Researcher: The target is a GIY-YIG domain-containing protein from Vibrio: MNTKQLLQSAEKQLRIADRHQPFAVNWRSNFPHGGGVYVIWESGTPVYVGETSGVHSRMGDLMRPVNHAFTKKVGIENEISDLDLLRQYISDTYQISFIGVDFGRSEIEEYLILRWRKTLINKPTTRLLKGEQYTWVEAVYQTVQE

The starting antibody Fv, numbered sequentially along each chain, is: VH: QVQLQESGPGLVKPSETLSLTCTVSGFLMPFLAFHWVRQAPGKGLEWLGVINLQGTASYNTPFTSRLTISVDTSKNQFSLKLSSVTAADTAVYYCARGTPTYITHWGQGTLVTVSS VL: EIVLTQSPDFQSVTPKEKVTITCRASQSISERLHWYQQKPDQSPKLLIKHADRLHSGIPSRFSGSGSGTDFTLTINSLEAEDAATYYCQQSYSKPLTFGQGTKLEIK

Predicted starting complex, target first:
Amino acid sequence: MNTKQLLQSAEKQLRIADRHQPFAVNWRSNFPHGGGVYVIWESGTPVYVGETSGVHSRMGDLMRPVNHAFTKKVGIENEISDLDLLRQYISDTYQISFIGVDFGRSEIEEYLILRWRKTLINKPTTRLLKGEQYTWVEAVYQTVQE
Amino acid sequence: QVQLQESGPGLVKPSETLSLTCTVSGFLMPFLAFHWVRQAPGKGLEWLGVINLQGTASYNTPFTSRLTISVDTSKNQFSLKLSSVTAADTAVYYCARGTPTYITHWGQGTLVTVSS
Amino acid sequence: EIVLTQSPDFQSVTPKEKVTITCRASQSISERLHWYQQKPDQSPKLLIKHADRLHSGIPSRFSGSGSGTDFTLTINSLEAEDAATYYCQQSYSKPLTFGQGTKLEIK
């Protein structure tokens, strides 16, 4: 299986992976301690992609804006400064899925950031957009629907 | 599924108070903000103000002396009162829901005509 | 108060063509610019939030770009159903303001 096929396979796995409500009781127990790629969804639309060496620990970072860029940006953009309100908003609005990944977390993240850039909060860097590694990647032209 | 429905009189006399109520379906999550926007016939959109569920409101500058927006969470309602109306206040009035910064759901709008 | 100036005011367009609408702010507003579509006799609908993020359920032929003072809404391949008036709206500061609108009609 070549690199392109591995990246496309990771996208397919993330689209069908279980969706977990953040900040529900014991919600982090759904997440392994090993490395992986995670996606934050809003109504079936991808809005954030991240990679980490520790998925369980990284999910804890989401609970405070100082610890995770997604949480910080959501608070600023929606003018929600109260931590309890911000957590309620995120819990109500978003879902999280992941895949466990031994190798290639960075490449999967870069691919998905390019692939889903029309809806993501974290946009590709200029380096990633201008790089030659992913010139074959086209942005999704239709949002995921039920 | 979120629905918003404006209600109130379609005809208001000059110098009187225009009064509208918006009824919102479903549970009101505490982070929501509710907007009033109007559109004069054939014209563009004009933002009037916003209120959060804590009752804190902000108004567009020309309306600060005439406009009151309020919320009644027990009835899932928020309202607009615009005093001392003139023909220039004739417009379709929309209630709307979103964050304090942008709107995700709009009511159908209700035409209010200011005429003798 | 921040003034948003859209261009053009009106455009008659052919299906399947690329359409570009601009919005210019009277001061820098970062990415705090949103786009709405209003079809005849309908309420407005959110298309793009935060300059370049497509709202859920909106067709991918719509896209947004820009930061600072100059913003663009693009329809990559126009459909007949896209005949509407388009508004930009800023949220950098209160009062929130809308552009004057851009009306698209089908040739």

Modeller: All structures and outcomes here come from comparing computed predictions, not from measurements.

Researcher: The first round pairs VH F31V with VL R32D. How does it fare?

Modeller: It ranks worse than the start, which remains the current lead. The VH F31 ring lies against target Q88, Y89 and D92, whereas the small valine holds no steady contact. VL R32 only grazes target I76, and aspartate loses even that. Lost aromatic packing is the likelier cause, though the two changes are not separated.

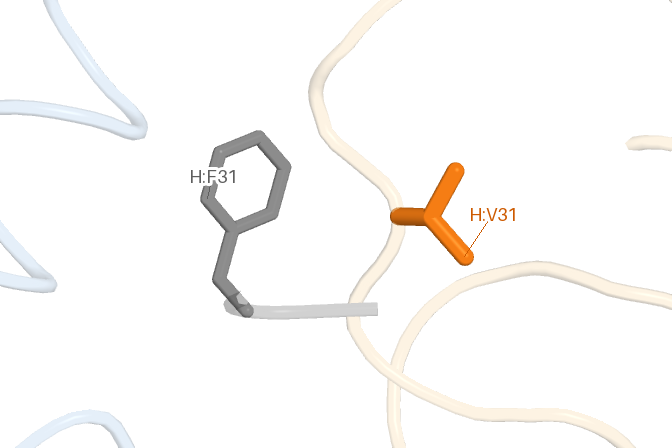
VH F31V, with the old binder laid onto the new pose, the old side chain gray and the new one orange; target residues, otherwise blue, are too distant to be drawn. Here and below, any dashes link polar atoms that lie close in one sampled model; the description keeps to bonds found in a majority of the models.

Researcher: What about VH M29K with VH P100G?

Modeller: That ranks better and becomes the current lead. VH M29 rests against target D92, and lysine keeps that contact while adding a salt bridge. In CDR-H3, VH P100 sits against target E79, while glycine only brushes target N78. VL R53 also loses contact with target L120. The new charge pair may help, as may a more flexible loop, but neither can take sole credit.

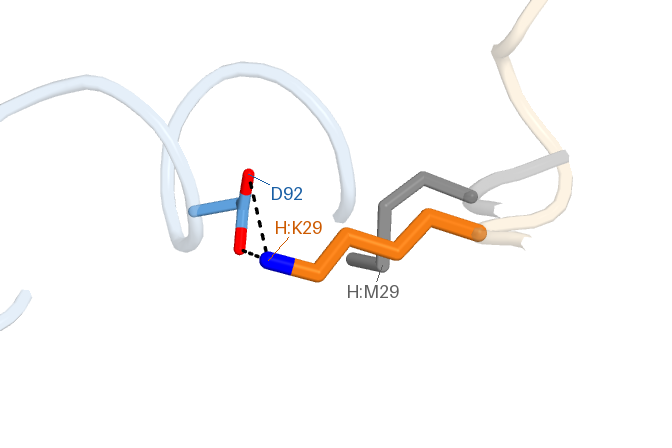
VH M29K, shown with target D92.

Researcher: On that background, what do VH P30T and VL E31R do?

Modeller: The design ranks far worse, and both are dropped. In the current lead, VH P30 meets target L85, a hydrophobic match, and VL E31 lightly touches target K73. The variant cannot be placed on the target with confidence, so its contacts are unknown. Removing proline might loosen CDR-H1, and arginine might repel the target lysine.

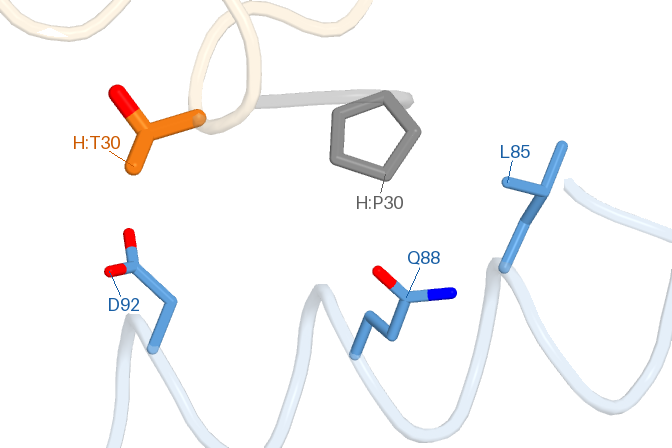
VH P30T, with the variant laid onto the earlier design's pose beside target L85, Q88 and D92.

Researcher: And if VH P30T comes with VL K49M instead?

Modeller: Again it ranks far worse than the current lead, with no reliable placement. VL K49, a framework residue, forms a salt bridge with target E42 that neutral methionine cannot make. Suspicion falls on VH P30T because both rounds share it, but each also carries a charge change that could be harmful.

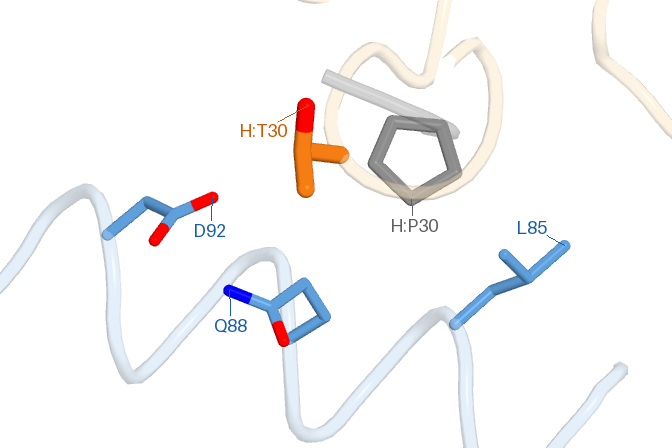
VH P30T, shown with target L85, Q88 and D92.

Researcher: How does VH F31L with VL D52Q compare?

Modeller: It ranks worse and is set aside. Leucine at VH 31 keeps target Y89 but trades Q88 and D92 for I80 and L85. Glutamine at VL 52 still touches target K123, without aspartate's salt bridge. Nearby, VL E31 gains a bridge to that lysine, while VH K29 loses its bridge to target D92 and VH P30 leaves target L85. The new contacts apparently do not make up for the old ones.

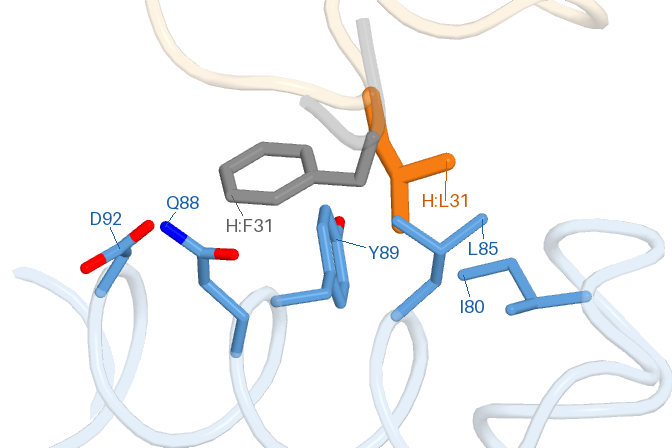
VH F31L among target I80, L85, Q88, Y89 and D92.

Researcher: What happens with VL K49R and VL R53V?

Modeller: The pair ranks far worse, so the current lead stands. Arginine at VL 49 preserves the salt bridge with target E42. In CDR-L2, however, VL R53 pairs with target E77 and lies against I121, whereas valine only skims target K118, T119, L120 and K123. VH Y102 gains a hydrogen bond to target N78, but losing the long, positive side chain at VL 53 probably dominates.

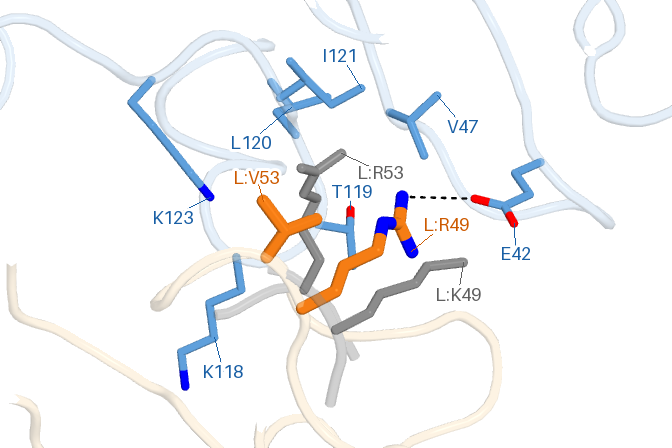
VL R53V and K49R, with target E42, V47, K118, T119, L120, I121 and K123.

Researcher: Next come VH F31Y and VH F34Y. What is the result?

Modeller: This design ranks better, and both changes enter the current lead. Tyrosine at VH 31 keeps the ring's contacts with target Q88, Y89 and D92, adds L85, and hydrogen-bonds to D92. VH L32 now reaches target Y89, while VH K29 loses its packing and salt bridge with target D92. VH 34 has no steady target contact before or after. The fuller fit against this target helix is a plausible explanation, but an indirect effect of VH Y34 is also possible.

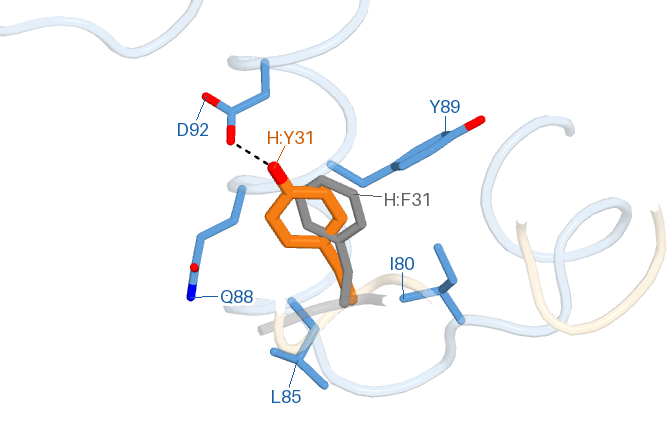
VH F31Y among target I80, L85, Q88, Y89 and D92.

Researcher: From there, what about VH L32Y and VL R32K?

Modeller: The ranking is about the same, and neither is kept. Tyrosine at VH 32 rests on target Y89 just as leucine does. VL R32 has a salt bridge to target E79 in the current lead, while lysine makes no lasting contact. That bridge may contribute little, unless the tyrosine offsets its loss.

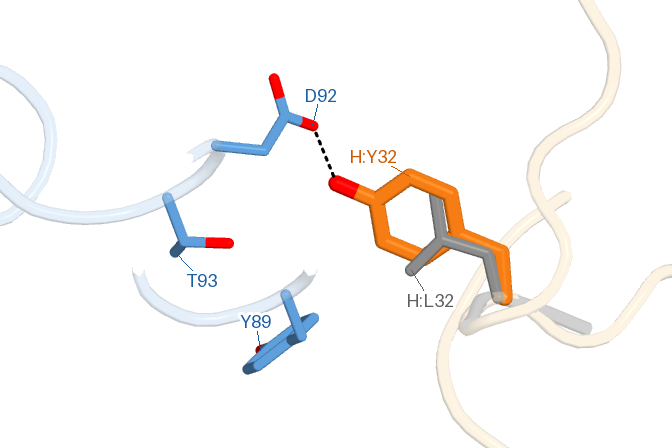
VH L32Y, shown with target Y89, D92 and T93.

Researcher: How do VH P30I and VH Y31V fare together?

Modeller: They rank worse and are discarded. Isoleucine retains proline's contact with target L85. Valine still touches target L85, Q88 and Y89, but loses both the packing and the hydrogen bond at D92. As in the first round, valine may be too short to span this surface, although losing proline's rigidity could also matter.

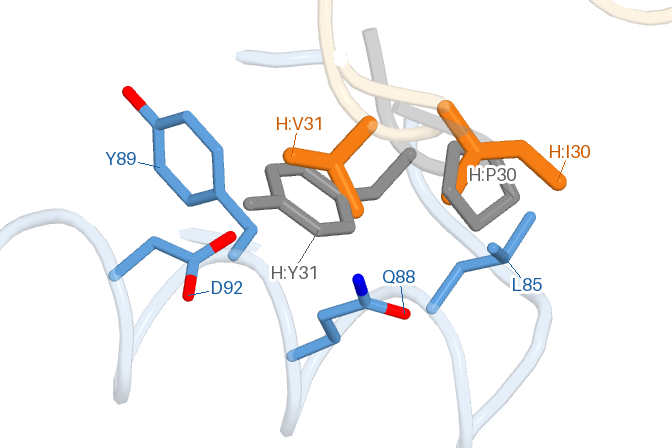
VH Y31V and P30I, with target L85, Q88, Y89 and D92.

Researcher: What follows from VL H50P with VL R53L?

Modeller: A design that ranks far worse, leaving the current lead in place. Target E77 takes a hydrogen bond from VL H50 and a salt bridge from VL R53, and both disappear. Proline merely rests against the glutamate, while leucine keeps target I121 but loses T119 and L120. Removing the arginine also ends its close approach to the like-charged target K73, yet stripping E77 of these polar partners seems to cost much more. Proline could distort the loop as well.

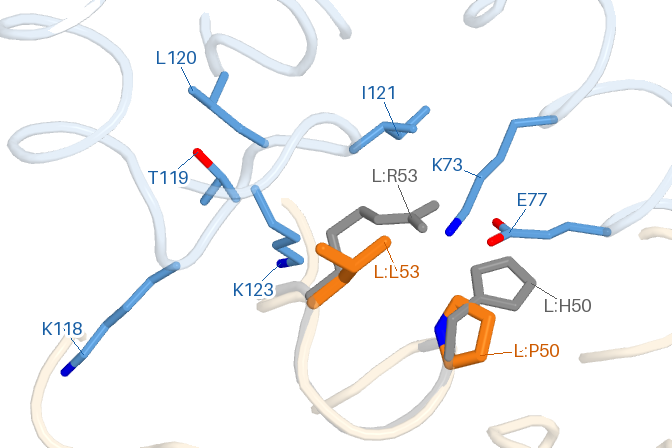
VL R53L and H50P, with target K73, E77, K118, T119, L120, I121 and K123.

Researcher: And VH P30Y with VH L32I?

Modeller: That combination ranks worse and is not adopted. Tyrosine at VH 30 still meets target L85, but isoleucine at VH 32 loses leucine's contact with target Y89. VH Y31 also slips off target L85, although VH K29 regains its bridge to target D92. My inference is that CDR-H1 fits the helix less well, and the restored bridge does not compensate.

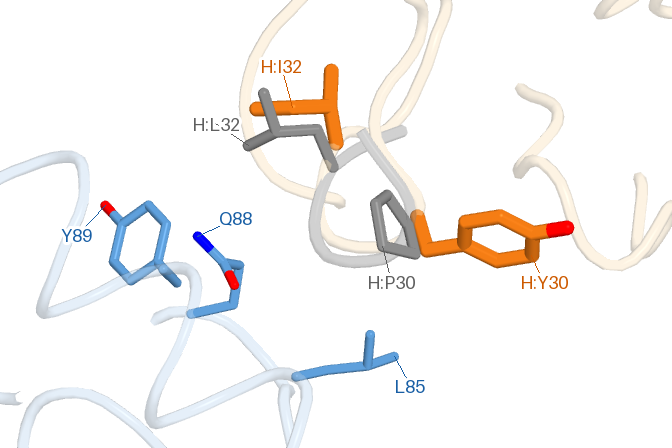
VH P30Y and L32I, with target L85, Q88 and Y89.

Researcher: Suppose VH L32Y is paired with VH Y102L?

Modeller: It comes out roughly level, so the current lead stays. Either side chain at VH 32 contacts target Y89. VH Y102 only grazes target N78 and Y89, and leucine has no steady contact. VH T101 gains hydrogen bonds to target E79, while VH Y31 loses target L85 and VL D52 loses a backbone hydrogen bond to target K123. These shifts may cancel or simply be minor.

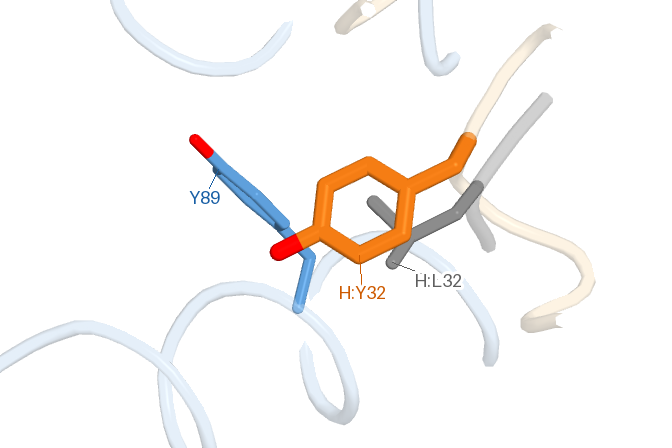
VH L32Y beside target Y89.

Researcher: What do VH A33E and VL I29V bring?

Modeller: No appreciable difference in rank, and neither carries forward. These positions, in CDR-H1 and CDR-L1, make no steady target contact with either the old or the new side chains. That probably explains why even an added charge is tolerated.

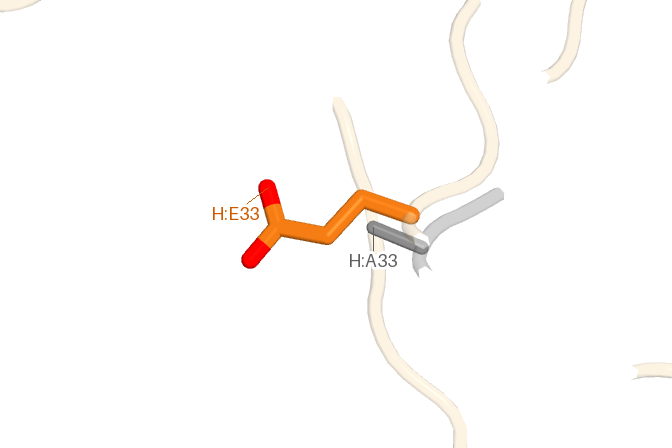
VH A33E, with no target residue near enough to be drawn.

Researcher: How about VH T104P with VL R32K?

Modeller: It ranks about the same, and the current lead is retained. Neither threonine nor proline at VH 104 steadily engages the target. Lysine at VL 32 only just reaches target E79, giving up arginine's salt bridge. Two rounds have now lost that bridge without an evident penalty, which suggests it is dispensable.

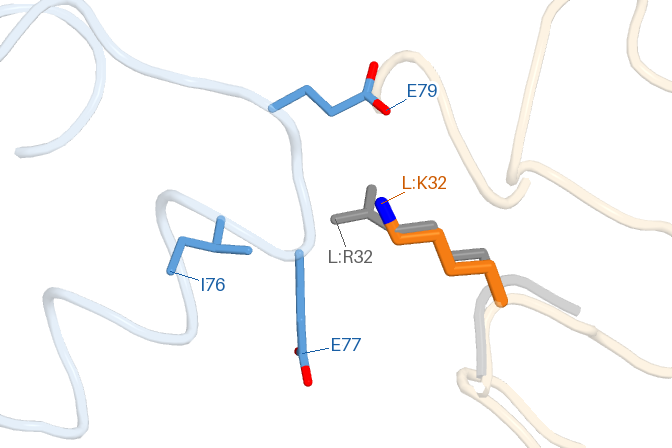
VL R32K, shown with target I76, E77 and E79.

Researcher: What is the effect of VH Y31F with VL L54V?

Modeller: The rank hardly moves, and the changes are not kept. Phenylalanine loses the hydrogen bond to target D92 but still covers L85, Q88, Y89 and D92. Valine at VL 54 loses target T119 but keeps leucine's contact with target K118, including a hydrogen bond between the two backbones. So the ring at VH 31 seems to matter more than its hydroxyl, and the earlier gain cannot simply be assigned to that added hydrogen bond.

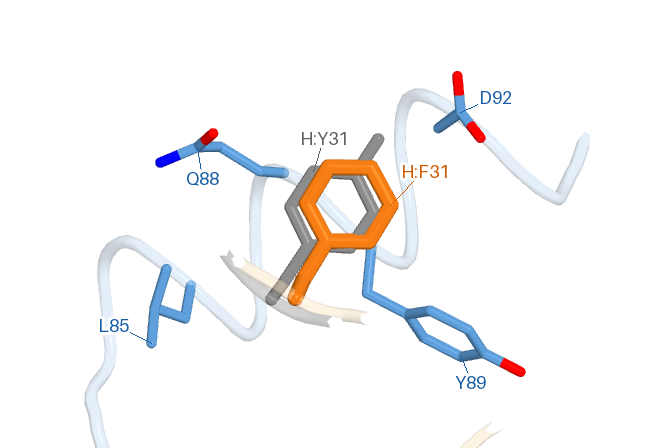
VH Y31F, shown with target L85, Q88, Y89 and D92.

Researcher: Which design is best overall?

Modeller: The one carrying VH M29K, F31Y, F34Y and P100G, with VL unchanged. It ranks far better than the start, and its interface is predicted with confidence. Its sequence is: VH: QVQLQESGPGLVKPSETLSLTCTVSGFLKPYLAYHWVRQAPGKGLEWLGVINLQGTASYNTPFTSRLTISVDTSKNQFSLKLSSVTAADTAVYYCARGTGTYITHWGQGTLVTVSS VL: EIVLTQSPDFQSVTPKEKVTITCRASQSISERLHWYQQKPDQSPKLLIKHADRLHSGIPSRFSGSGSGTDFTLTINSLEAEDAATYYCQQSYSKPLTFGQGTKLEIK

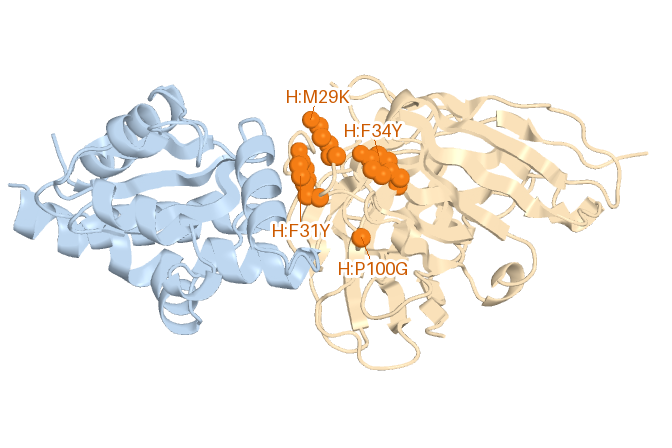
The whole final complex, with the target pale blue, the binder pale orange and the side chains that differ from the start as orange spheres.

Researcher: So what does this target want from a binder?

Modeller: The predictions favor two main contact areas, though every change was made in a pair, so individual preferences are inferred. Against the target helix bearing L85, Q88, Y89 and D92, they favor proline at VH 30, an aromatic ring at VH 31, and leucine or tyrosine at VH 32. Lysine at VH 29 and glycine at VH 100 are favored together, and tyrosine at VH 34 may help indirectly.

At target E77, they favor a hydrogen-bonding histidine at VL 50 and a long, positive arginine at VL 53. Around these, the best design has a positive VL 49 facing target E42, a negative VL 52 facing target K123, and the VL 54 backbone bonded to target K118.

VH 33, 102 and 104 and VL 29, 32 and 54 appear to tolerate the substitutions tried. The changes to avoid, as far as predicted binding goes, are replacing VH P30, putting a smaller aliphatic side chain at VH 31, and removing the CDR-L2 charges and polar groups, above all those that meet target E77.